Interface edits in an antibody Fv against human DDX59

The starting design was an antibody Fv modelled against the human probable ATP-dependent RNA helicase DDX59. Its heavy chain (HC) lay mainly across two target helices, and its light chain (LC) reached the adjoining loops. All structures and binding changes here were computed, with a model judging predicted interfaces, and none was measured.

Target sequence: NVRQIILWVEDPAKKKKLFEILNDKKLFKPPVLVFVDCKLGADLLSEAVQKITGLKSISIHSEKSQIERKNILKGLLEGDYEVVVSTGVLGRGLDLISVRLVVNFDMPSSMDEYVHQIGRVGRLGQNGTAITFINNNSKRLFWDIAKRVKPTGSILPPQLLNSP

Starting design: VH: QVQLQESGPGLVKPSQTLSLTCTVSGYTFTDYWIHWVRQAPGQGLEWMGIINPSGGYTSYAQKFKDRLTISKDTSKNQVVLTMTNMDPVDTATYYCARLHWDFSDYYFDYWGHGTLVTVSS VL: DIVMTQTPLSLPVTPGEPASISCRASQSVSRYLAWYQQKPGQAPRLLIYDASNRATGIPPRFSGSGYGTDFTLTINNIESEDAAYYFCQQRSDYPLTFGEGTKVEIK

The two are predicted to dock like this:
């Protein structure tokens, strides 16, 4: 069971909003999985999280070596990382993990990818939260997002609902 | 004042190893990633690789992976490009550039002046 | 590797008039597209980052637009000093590839 929260966040404000979420004791349940849409962005954001919040953070994406990815996943399962920043489905091996909080820092390019990303939350009877940042860059998906999220009772941003 | 300066040999013989240094000043060396880009005479820009000086993480273009190493010397505020088995097609001007980041944005804001490396017998 | 294709490769311009350069990516790079200017014998100079944000010190006659695969650099009111090479670069995926370049020349 996954609580799906959609927040309207313009690109320049995304990092600040993430840090607010990571400092919110009701929301922050490590490990937290953060999805972004570029590999350099994953590397930079994970470094920023560690420097600013002190949380143990690492990035994972296909440009990292197979050995590095195995070590990161082992560390995640052993509790060595509190925040993992990944690029979409290319975060190989992430299907094996379950978290209490997912943040889609960047909205995925398709609803199929969205569903896969939020599916990392709430396994084996655990409840979890998926928070997704959205703005006009994902306008093509607004109808589909509304269709999926509205029945859950979550309040959608007015900017999404008022979009033509 | 932020500055990046490339230095190294202007001439290298085929099959030799090139070593270029990017020396930085005017900012905290470990706070910013550095990439290397080269430009053959009359040609476009070619991205070679990048390094995070804080932890030493690197990524290289596939074309260069088996002969390129980018490393750092924090005590000298330097990033070093080492490329083995040089060939005349590697003749180019080599640039280093800094990745700027702040709370909202990432971009490459400062570039060195470049250093020409000619590979010739 | 993401291929960045620039058109045109050569662009003769008349001072005072607008000019546009196109950059197309072989797959989506989201907003992660930068534009650079390079004058002969000089290093590249950042003009635009993240598709549309003007870098510090860049005159307002330079603007960028686009998202995903199609991007445009527009130079309004061309000045003689704008004669240079212009390159796009994506930072979405490693390697951080450049376009081939567009040579802008005064007619």
């Amino acid at each position: 069971n996954v609580r799906q929260i959609i927040l309207w966040v313009e690109d320049p404000a995304k990092k600040k909003k993430l840090f607010e979420i990571l400092n919110d004791k009701k929301l922050f349940k490590p490990p937290v999985l953060v999805f972004v849409d570029c590999k350099l962005g994953a590397d930079l954001l994970s470094e920023a999280v560690q420097k600013i919040t002190g949380l143990k953070s690492i990035s994972i994406h296909s440009e990292k070596s197979q050995i590095e990815r195995k070590n990161i996943l082992k560390g995640l399962l052993e509790g060595d990382y509190e925040v993992v920043v990944s690029t979409g489905v290319l975060g190989r091996g992430l299907d094996l993990i379950s978290v209490r909080l997912v943040v889609n820092f960047d909205m995925p390019s398709s609803m199929d990818e969205y569903v896969h990303q939020i599916g990392r939350v709430g396994r084996l009877g655990q409840n979890g939260t998926a928070i997704t940042f959205i703005n006009n860059n994902s306008k093509r998906l607004f109808w589909d997002i509304a269709k999926r999220v509205k029945p859950t009772g979550s309040i959608l941003p007015p900017q999404l609902l008022n979009s033509p | 004042q932020v500055q990046l300066q490339e230095s190294g040999p202007g001439l290298v013989k085929p099959s030799q190893t090139l070593s270029l240094t990017c020396t930085v000043s005017g900012y905290t060396f470990t706070d910013y990633w550095i990439h290397w880009v080269r430009q053959a005479p009359g040609q476009g820009l070619e991205w070679m690789g990048i390094i995070n000086p804080s932890g030493g993480y690197t990524s290289y273009a596939q074309k260069f992976k088996d002969r390129l190493t980018i490393s750092k010397d924090t005590s000298k505020n330097q990033v070093v490009l080492t490329m083995t088995n040089m060939d005349p097609v590697d003749t180019a001007t080599y640039y280093c550039a800094r990745l700027h980041w702040d709370f909202s944005d990432y971009y490459f804001d400062y570039w060195g002046h470049g250093t020409l490396v000619t590979v010739s017998s | 590797d993401i291929v960045m294709t620039q058109t045109p490769l050569s662009l003769p311009v008349t001072p005072g008039e607008p000019a546009s350069i196109s950059c197309r990516a072989s797959q989506s790079v989201s907003r992660y597209l930068a534009w650079y200017q390079q004058k002969p014998g000089q290093a590249p100079r950042l003009l635009i980052y993240d598709a549309s944000n003007r870098a510090t010190g860049i005159p307002p006659r330079f603007s960028g637009s686009g998202y995903g695969t199609d991007f445009t650099l527009t130079i309004n009111n061309i000045e003689s000093e704008d004669a240079a090479y212009y390159f796009c670069q994506q930072r979405s995926d490693y390697p951080l590839t450049f376009g081939e370049g567009t040579k802008v020349e005064i007619k």

Numbering is sequential along each chain, and residues without an HC or LC label belong to the target.

HC Trp33 and HC Leu99 covered the hydrophobic pair Leu40 and Leu44, while HC Trp33 and HC Asn52 hydrogen-bonded to Glu47. In CDR-H3, HC Trp101 rested on Ala48, HC Phe103 on Phe19, and HC Tyr106 on Lys15 and Leu44. Salt bridges joined LC Arg31 to Asp11 and LC Asp93 to Lys39. This design served as the current lead until a variant outranked it.

The first variant combined HC Y57H, HC Y106M and LC S92E, and it probably ranked lower. HC Met106 lost the tyrosine's hold on Lys15 and Leu44, and HC His57 gave up what had been only glancing contacts. LC Glu92 kept the backbone hydrogen bond to Lys39 and added packing against Cys38. Lost CDR-H3 packing was a plausible cost, though no edit was tested alone.

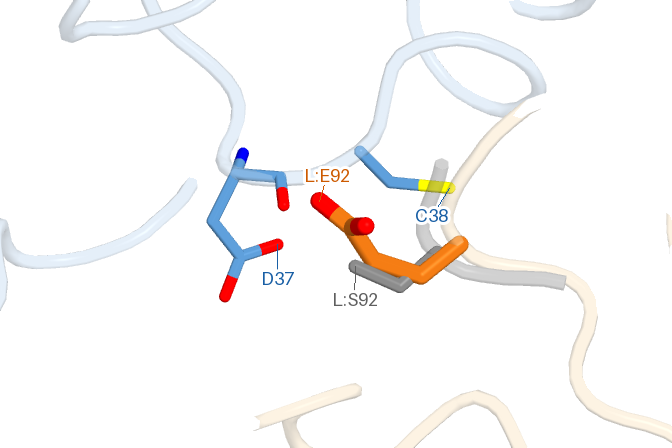
LC S92E near target Asp37 and Cys38, with the old side chain gray, the new one orange and target residues blue. Only one of the repeated predictions is pictured each time, with dashes for its possible hydrogen bonds; the text follows the consensus of the predictions, so the two can differ.

LC R91Y, D93Y and L96F together were predicted to be severely damaging. LC Tyr91 touched Leu40 as the arginine had, and LC Phe96 gained firmer contact there. LC Tyr93 still lay against Lys39 but, being neutral, could not keep the salt bridge. LC Tyr94 also left Leu40, and the backbone of HC Asp102 lost its bond to Lys15. The added rings may have disturbed their neighbours while removing a useful charge.

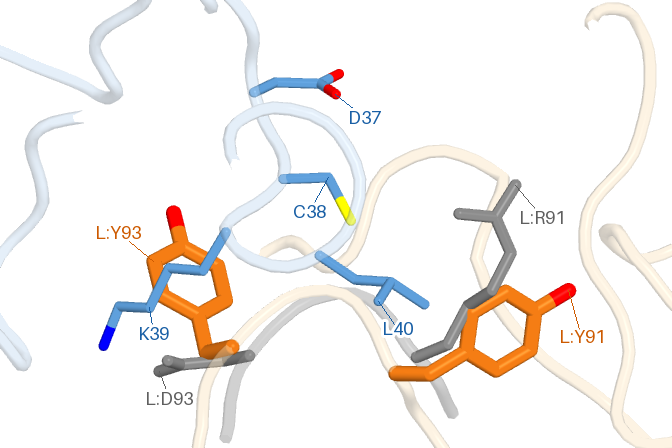
LC D93Y and R91Y beside target Asp37, Cys38, Lys39 and Leu40.

With HC W101F, HC D105G and LC D50E, the design was predicted to bind better and became the current lead. The smaller ring of HC Phe101 reached Lys15 and Leu44 as well as Ala48. HC Gly105 only grazed Lys15, like the aspartate before it, and LC position 50 had no stable contact in either form. Elsewhere, LC Arg31 gained a salt bridge to Asp106, and LC Ser92 a hydrogen bond to the Asp37 backbone. Glycine's flexibility may have helped the loop settle, but its contribution was not isolated.

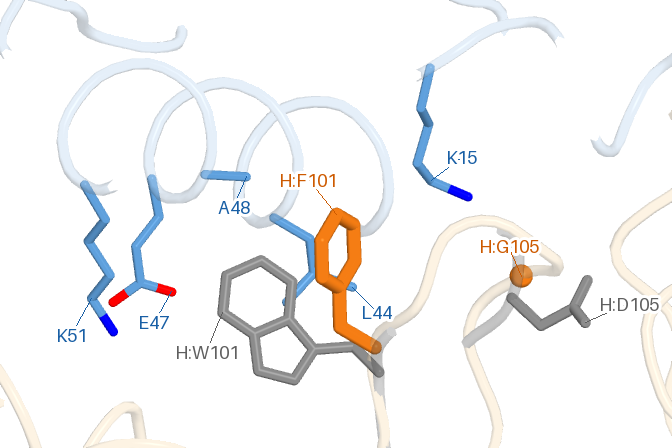
HC W101F and D105G with target Lys15, Leu44, Glu47, Ala48 and Lys51.

For HC G105E alone, the predicted effect was negative. Although Lys15 was nearby, the glutamate found no lasting partner. HC Phe101 slipped off Lys15, and HC Trp33 off Asp43. This suggested that the position mattered more for loop shape than for charge pairing, and the glycine stayed.

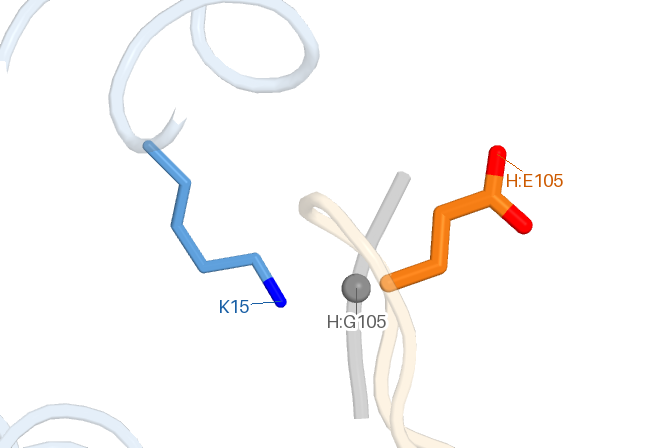
HC G105E near target Lys15.

LC S92T was predicted to be tolerated, with no clear gain or loss. The backbone hydrogen bond to Lys39, which needs no particular side chain, survived. The serine's bond to the Asp37 backbone disappeared, as did the salt bridge from LC Asp93 to Lys39, so loss of that bridge alone seemed unlikely to explain the large penalty for the three LC aromatics. Serine was retained.

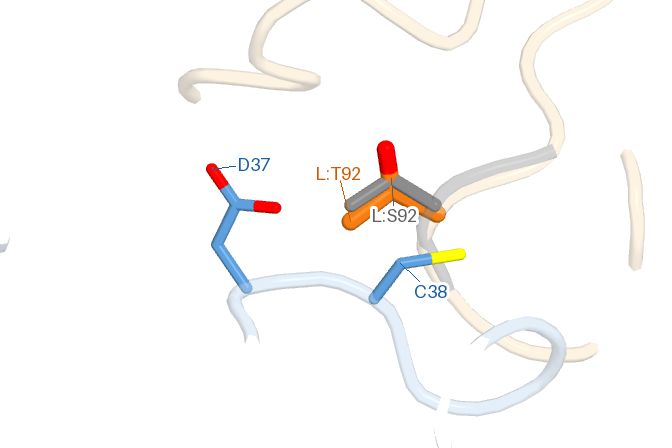
LC S92T beside target Asp37 and Cys38.

A variant pairing HC Y106F with the reversion LC E50D ranked higher, and both edits were carried forward. Without the hydroxyl, HC Phe106 kept Gly41 and Leu44 and exchanged Lys15 for Cys38, a largely nonpolar setting that plausibly suited a plain ring. LC Asp50 made no steady contact, although an indirect contribution could not be excluded.

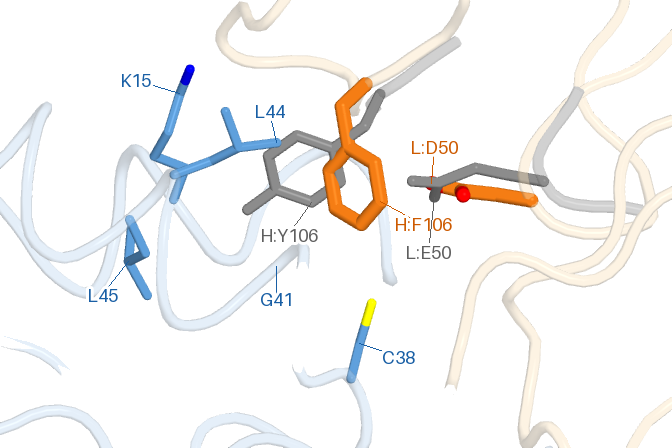
HC Y106F and LC E50D with target Lys15, Cys38, Gly41, Leu44 and Leu45.

The single edit HC H100D ranked far below the current lead. Neither histidine nor aspartate held a contact with the target. HC Phe106 lost Cys38, while LC Ser30 and LC Tyr32 gained hydrogen bonds to Asp37. These shifts did not explain so large a drop; the new charge may have unsettled CDR-H3 itself.

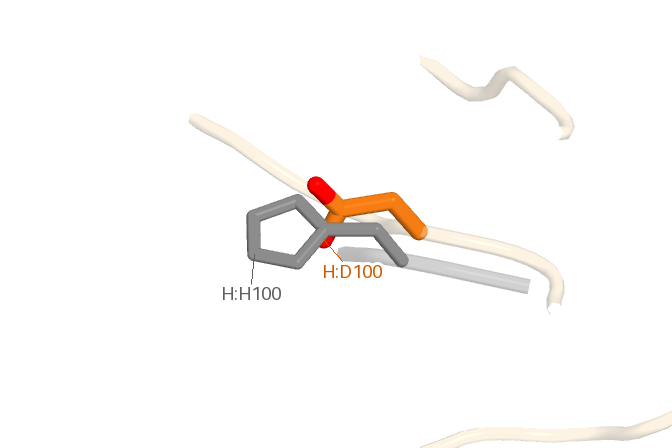
HC H100D, with no target residue close enough to be drawn.

The variant carrying HC Y57H and LC S30R was predicted to bind worse. LC Arg30 added a salt bridge to Asp37, which the serine had simply rested against. However, HC His57 lost the tyrosine's faint contacts, HC Ser59 its hydrogen bond to Glu63, HC Trp33 its packing on Leu40, and HC Phe106 its contact with Gly41. The new charge pair apparently did not make up for these losses.

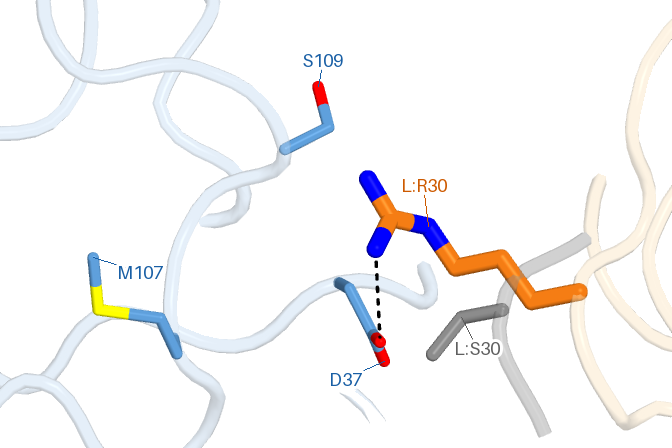
LC S30R with target Asp37, Met107 and Ser109.

Combining HC S59K, HC F106E and LC S30R left the ranking about level, and the current lead stood. Each new side chain formed a salt bridge: HC Lys59 with Glu63, HC Glu106 with Lys15, and LC Arg30 with Asp37. HC Glu106 still touched Leu44 but gave up the ring's contacts with Cys38 and Gly41. Lost packing and the cost of stripping water from charged groups may have offset the gains.

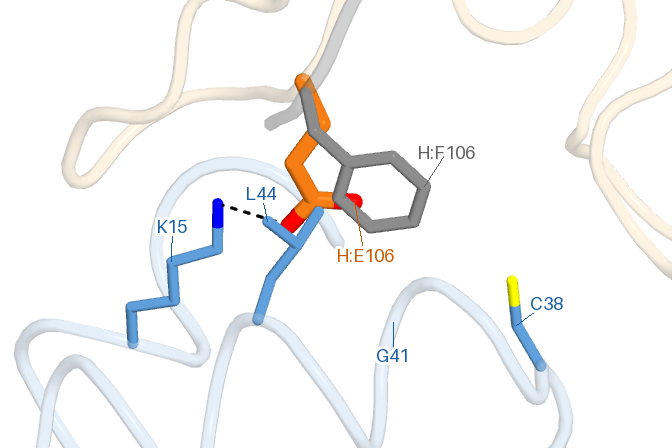
HC F106E among target Lys15, Cys38, Gly41 and Leu44.

HC Y57H, HC F101W and LC S30K had a negative predicted effect as a set. HC Trp101 touched the same residues as the phenylalanine, LC Lys30 lay against Asp37 without a salt bridge, and HC His57 only brushed Glu68. The edited residues thus added little, while HC Ser59 lost its bond to Glu63, HC Phe106 left Gly41, and LC Arg31 lost its packing against Asp11, which may account for the decline.

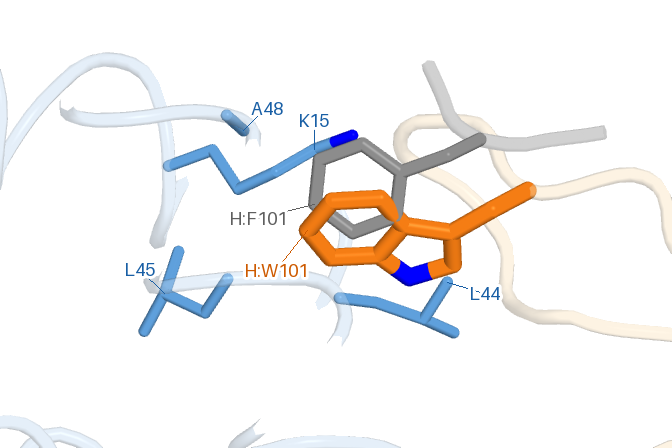
HC F101W with target Lys15, Leu44, Leu45 and Ala48.

HC Y57H, HC F101W and LC S30K, now joined by HC F106E, were predicted to be advantageous, and this variant became the current lead. HC Glu106 formed a salt bridge with Lys15 and packed against both Lys15 and Leu44. HC Trp101 traded Leu45 for Ile52, which HC Phe103 also reached. HC His57 had no stable contact, and LC Lys30 stayed on Asp37.

Only HC F106E separated this variant from the preceding one, so glutamate made the difference in this background. It had brought no net gain in the earlier combination containing HC Phe101. Its value therefore seemed to depend on its companions, perhaps on a loop arrangement that held Lys15 while the aromatic rings reached Ile52.

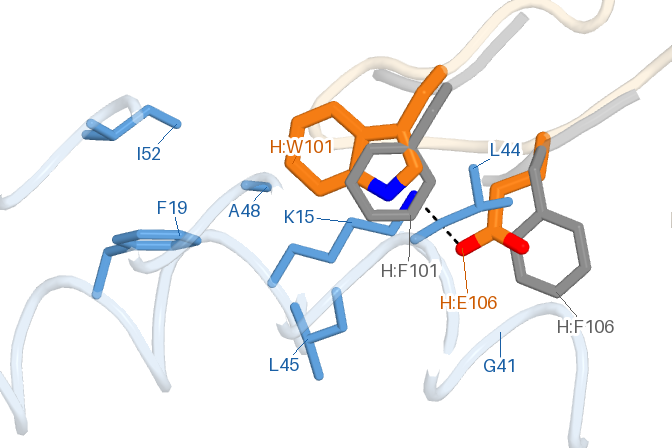
HC F101W and F106E with target residues including Lys15, Phe19, Leu44, Ala48 and Ile52.

After HC F103Q, the design was predicted to bind far worse. The phenylalanine had lain against Lys15, Phe19 and Ile52. Glutamine kept Lys15 and hydrogen-bonded to the Lys16 backbone, but left both hydrophobic residues. HC Trp33 and HC Leu99 also came off Leu40. New polar bonds appeared to be a poor substitute for a ring on this nonpolar patch.

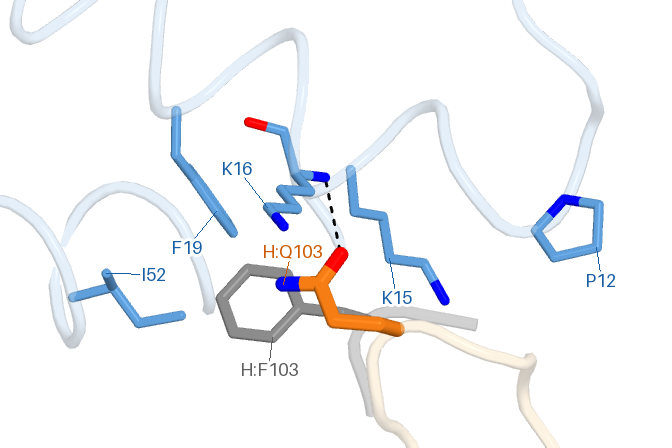
HC F103Q with target Pro12, Lys15, Lys16, Phe19 and Ile52.

The predicted effect of HC S59K with HC A61N was neutral, and neither edit was kept. HC Lys59 formed a salt bridge to Glu63, where the serine no longer had a steady contact, but HC Trp33 lost its hydrogen bond to Glu47. The framework residue HC Asn61, like the alanine, did not engage the target. Once again, a variant that paired with Glu63 showed no net benefit.

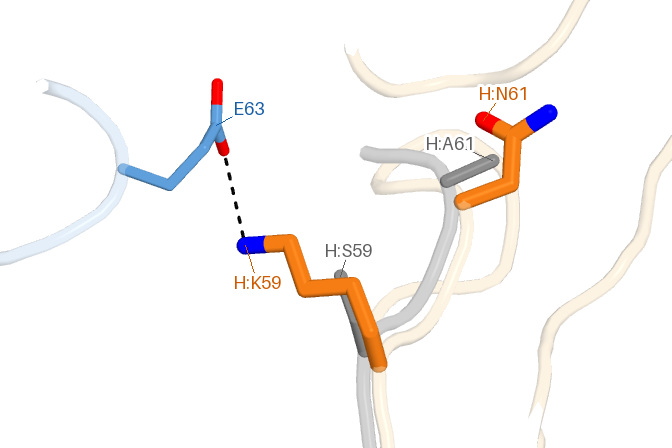
HC S59K and A61N with target Glu63.

HC E106L was predicted to be strongly damaging. Leucine packed against Leu40 and Leu44 but gave up both the salt bridge and the packing with Lys15. HC Phe103 also lost Lys15 and Phe19, and HC Trp101 lost Ile52. In this background, the glutamate seemed to anchor the surrounding loop in a way that hydrophobic contact alone did not.

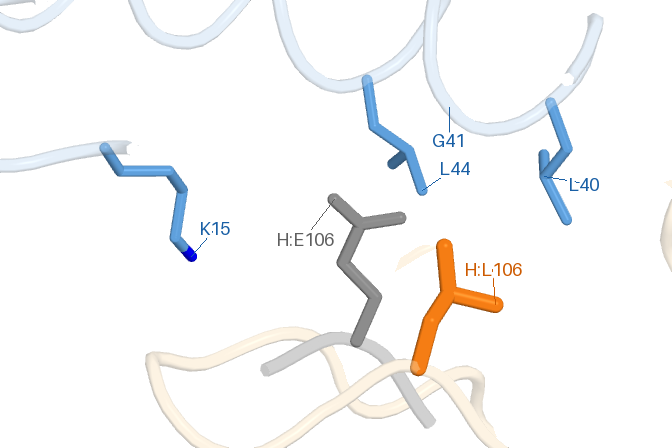
HC E106L with target Lys15, Leu40, Gly41 and Leu44.

The best design overall was the variant that combined HC Y57H, F101W and F106E with LC S30K. It ranked far higher than the start, and its interface was predicted with confidence. With HC position 101 and LC position 50 back at their original residues, its net edits were HC Y57H, HC D105G, HC Y106E and LC S30K.

Final design: VH: QVQLQESGPGLVKPSQTLSLTCTVSGYTFTDYWIHWVRQAPGQGLEWMGIINPSGGHTSYAQKFKDRLTISKDTSKNQVVLTMTNMDPVDTATYYCARLHWDFSGEYFDYWGHGTLVTVSS VL: DIVMTQTPLSLPVTPGEPASISCRASQSVKRYLAWYQQKPGQAPRLLIYDASNRATGIPPRFSGSGYGTDFTLTINNIESEDAAYYFCQQRSDYPLTFGEGTKVEIK

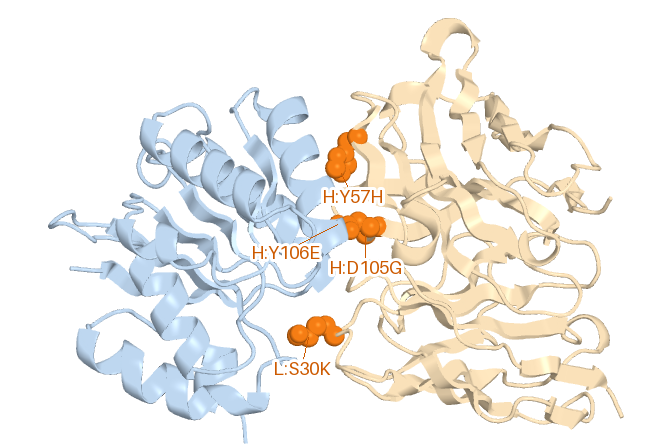
The whole final complex, with the target pale blue, the binder pale orange and side chains that differ from the start as orange spheres.

The predictions favored a binder whose CDR-H3 gripped target Lys15 and covered the hydrophobic surface beside it. That meant an aromatic ring at HC 101 over Leu44 and Ala48, phenylalanine at HC 103 against Phe19 and Ile52, and glycine at HC 105, whose backbone bonded to Lys15 in the final model. At HC 106, phenylalanine served in one background, but the best design paired glutamate with Lys15. Around this loop, HC Trp33 and HC Leu99 covered Leu40 and Leu44, LC Arg31 and LC Tyr32 met the acidic Asp11, Asp37 and Asp106, and LC positions 92 to 94 held Lys39.

The predictions disfavored aspartate at HC 100, glutamine at HC 103, glutamate at HC 105, leucine in place of HC Glu106, and several new aromatics at once in CDR-L3. Variants that added salt bridges to Glu63 or Asp37 ranked no higher, so a charge pair looked most useful where it also supported the hydrophobic packing.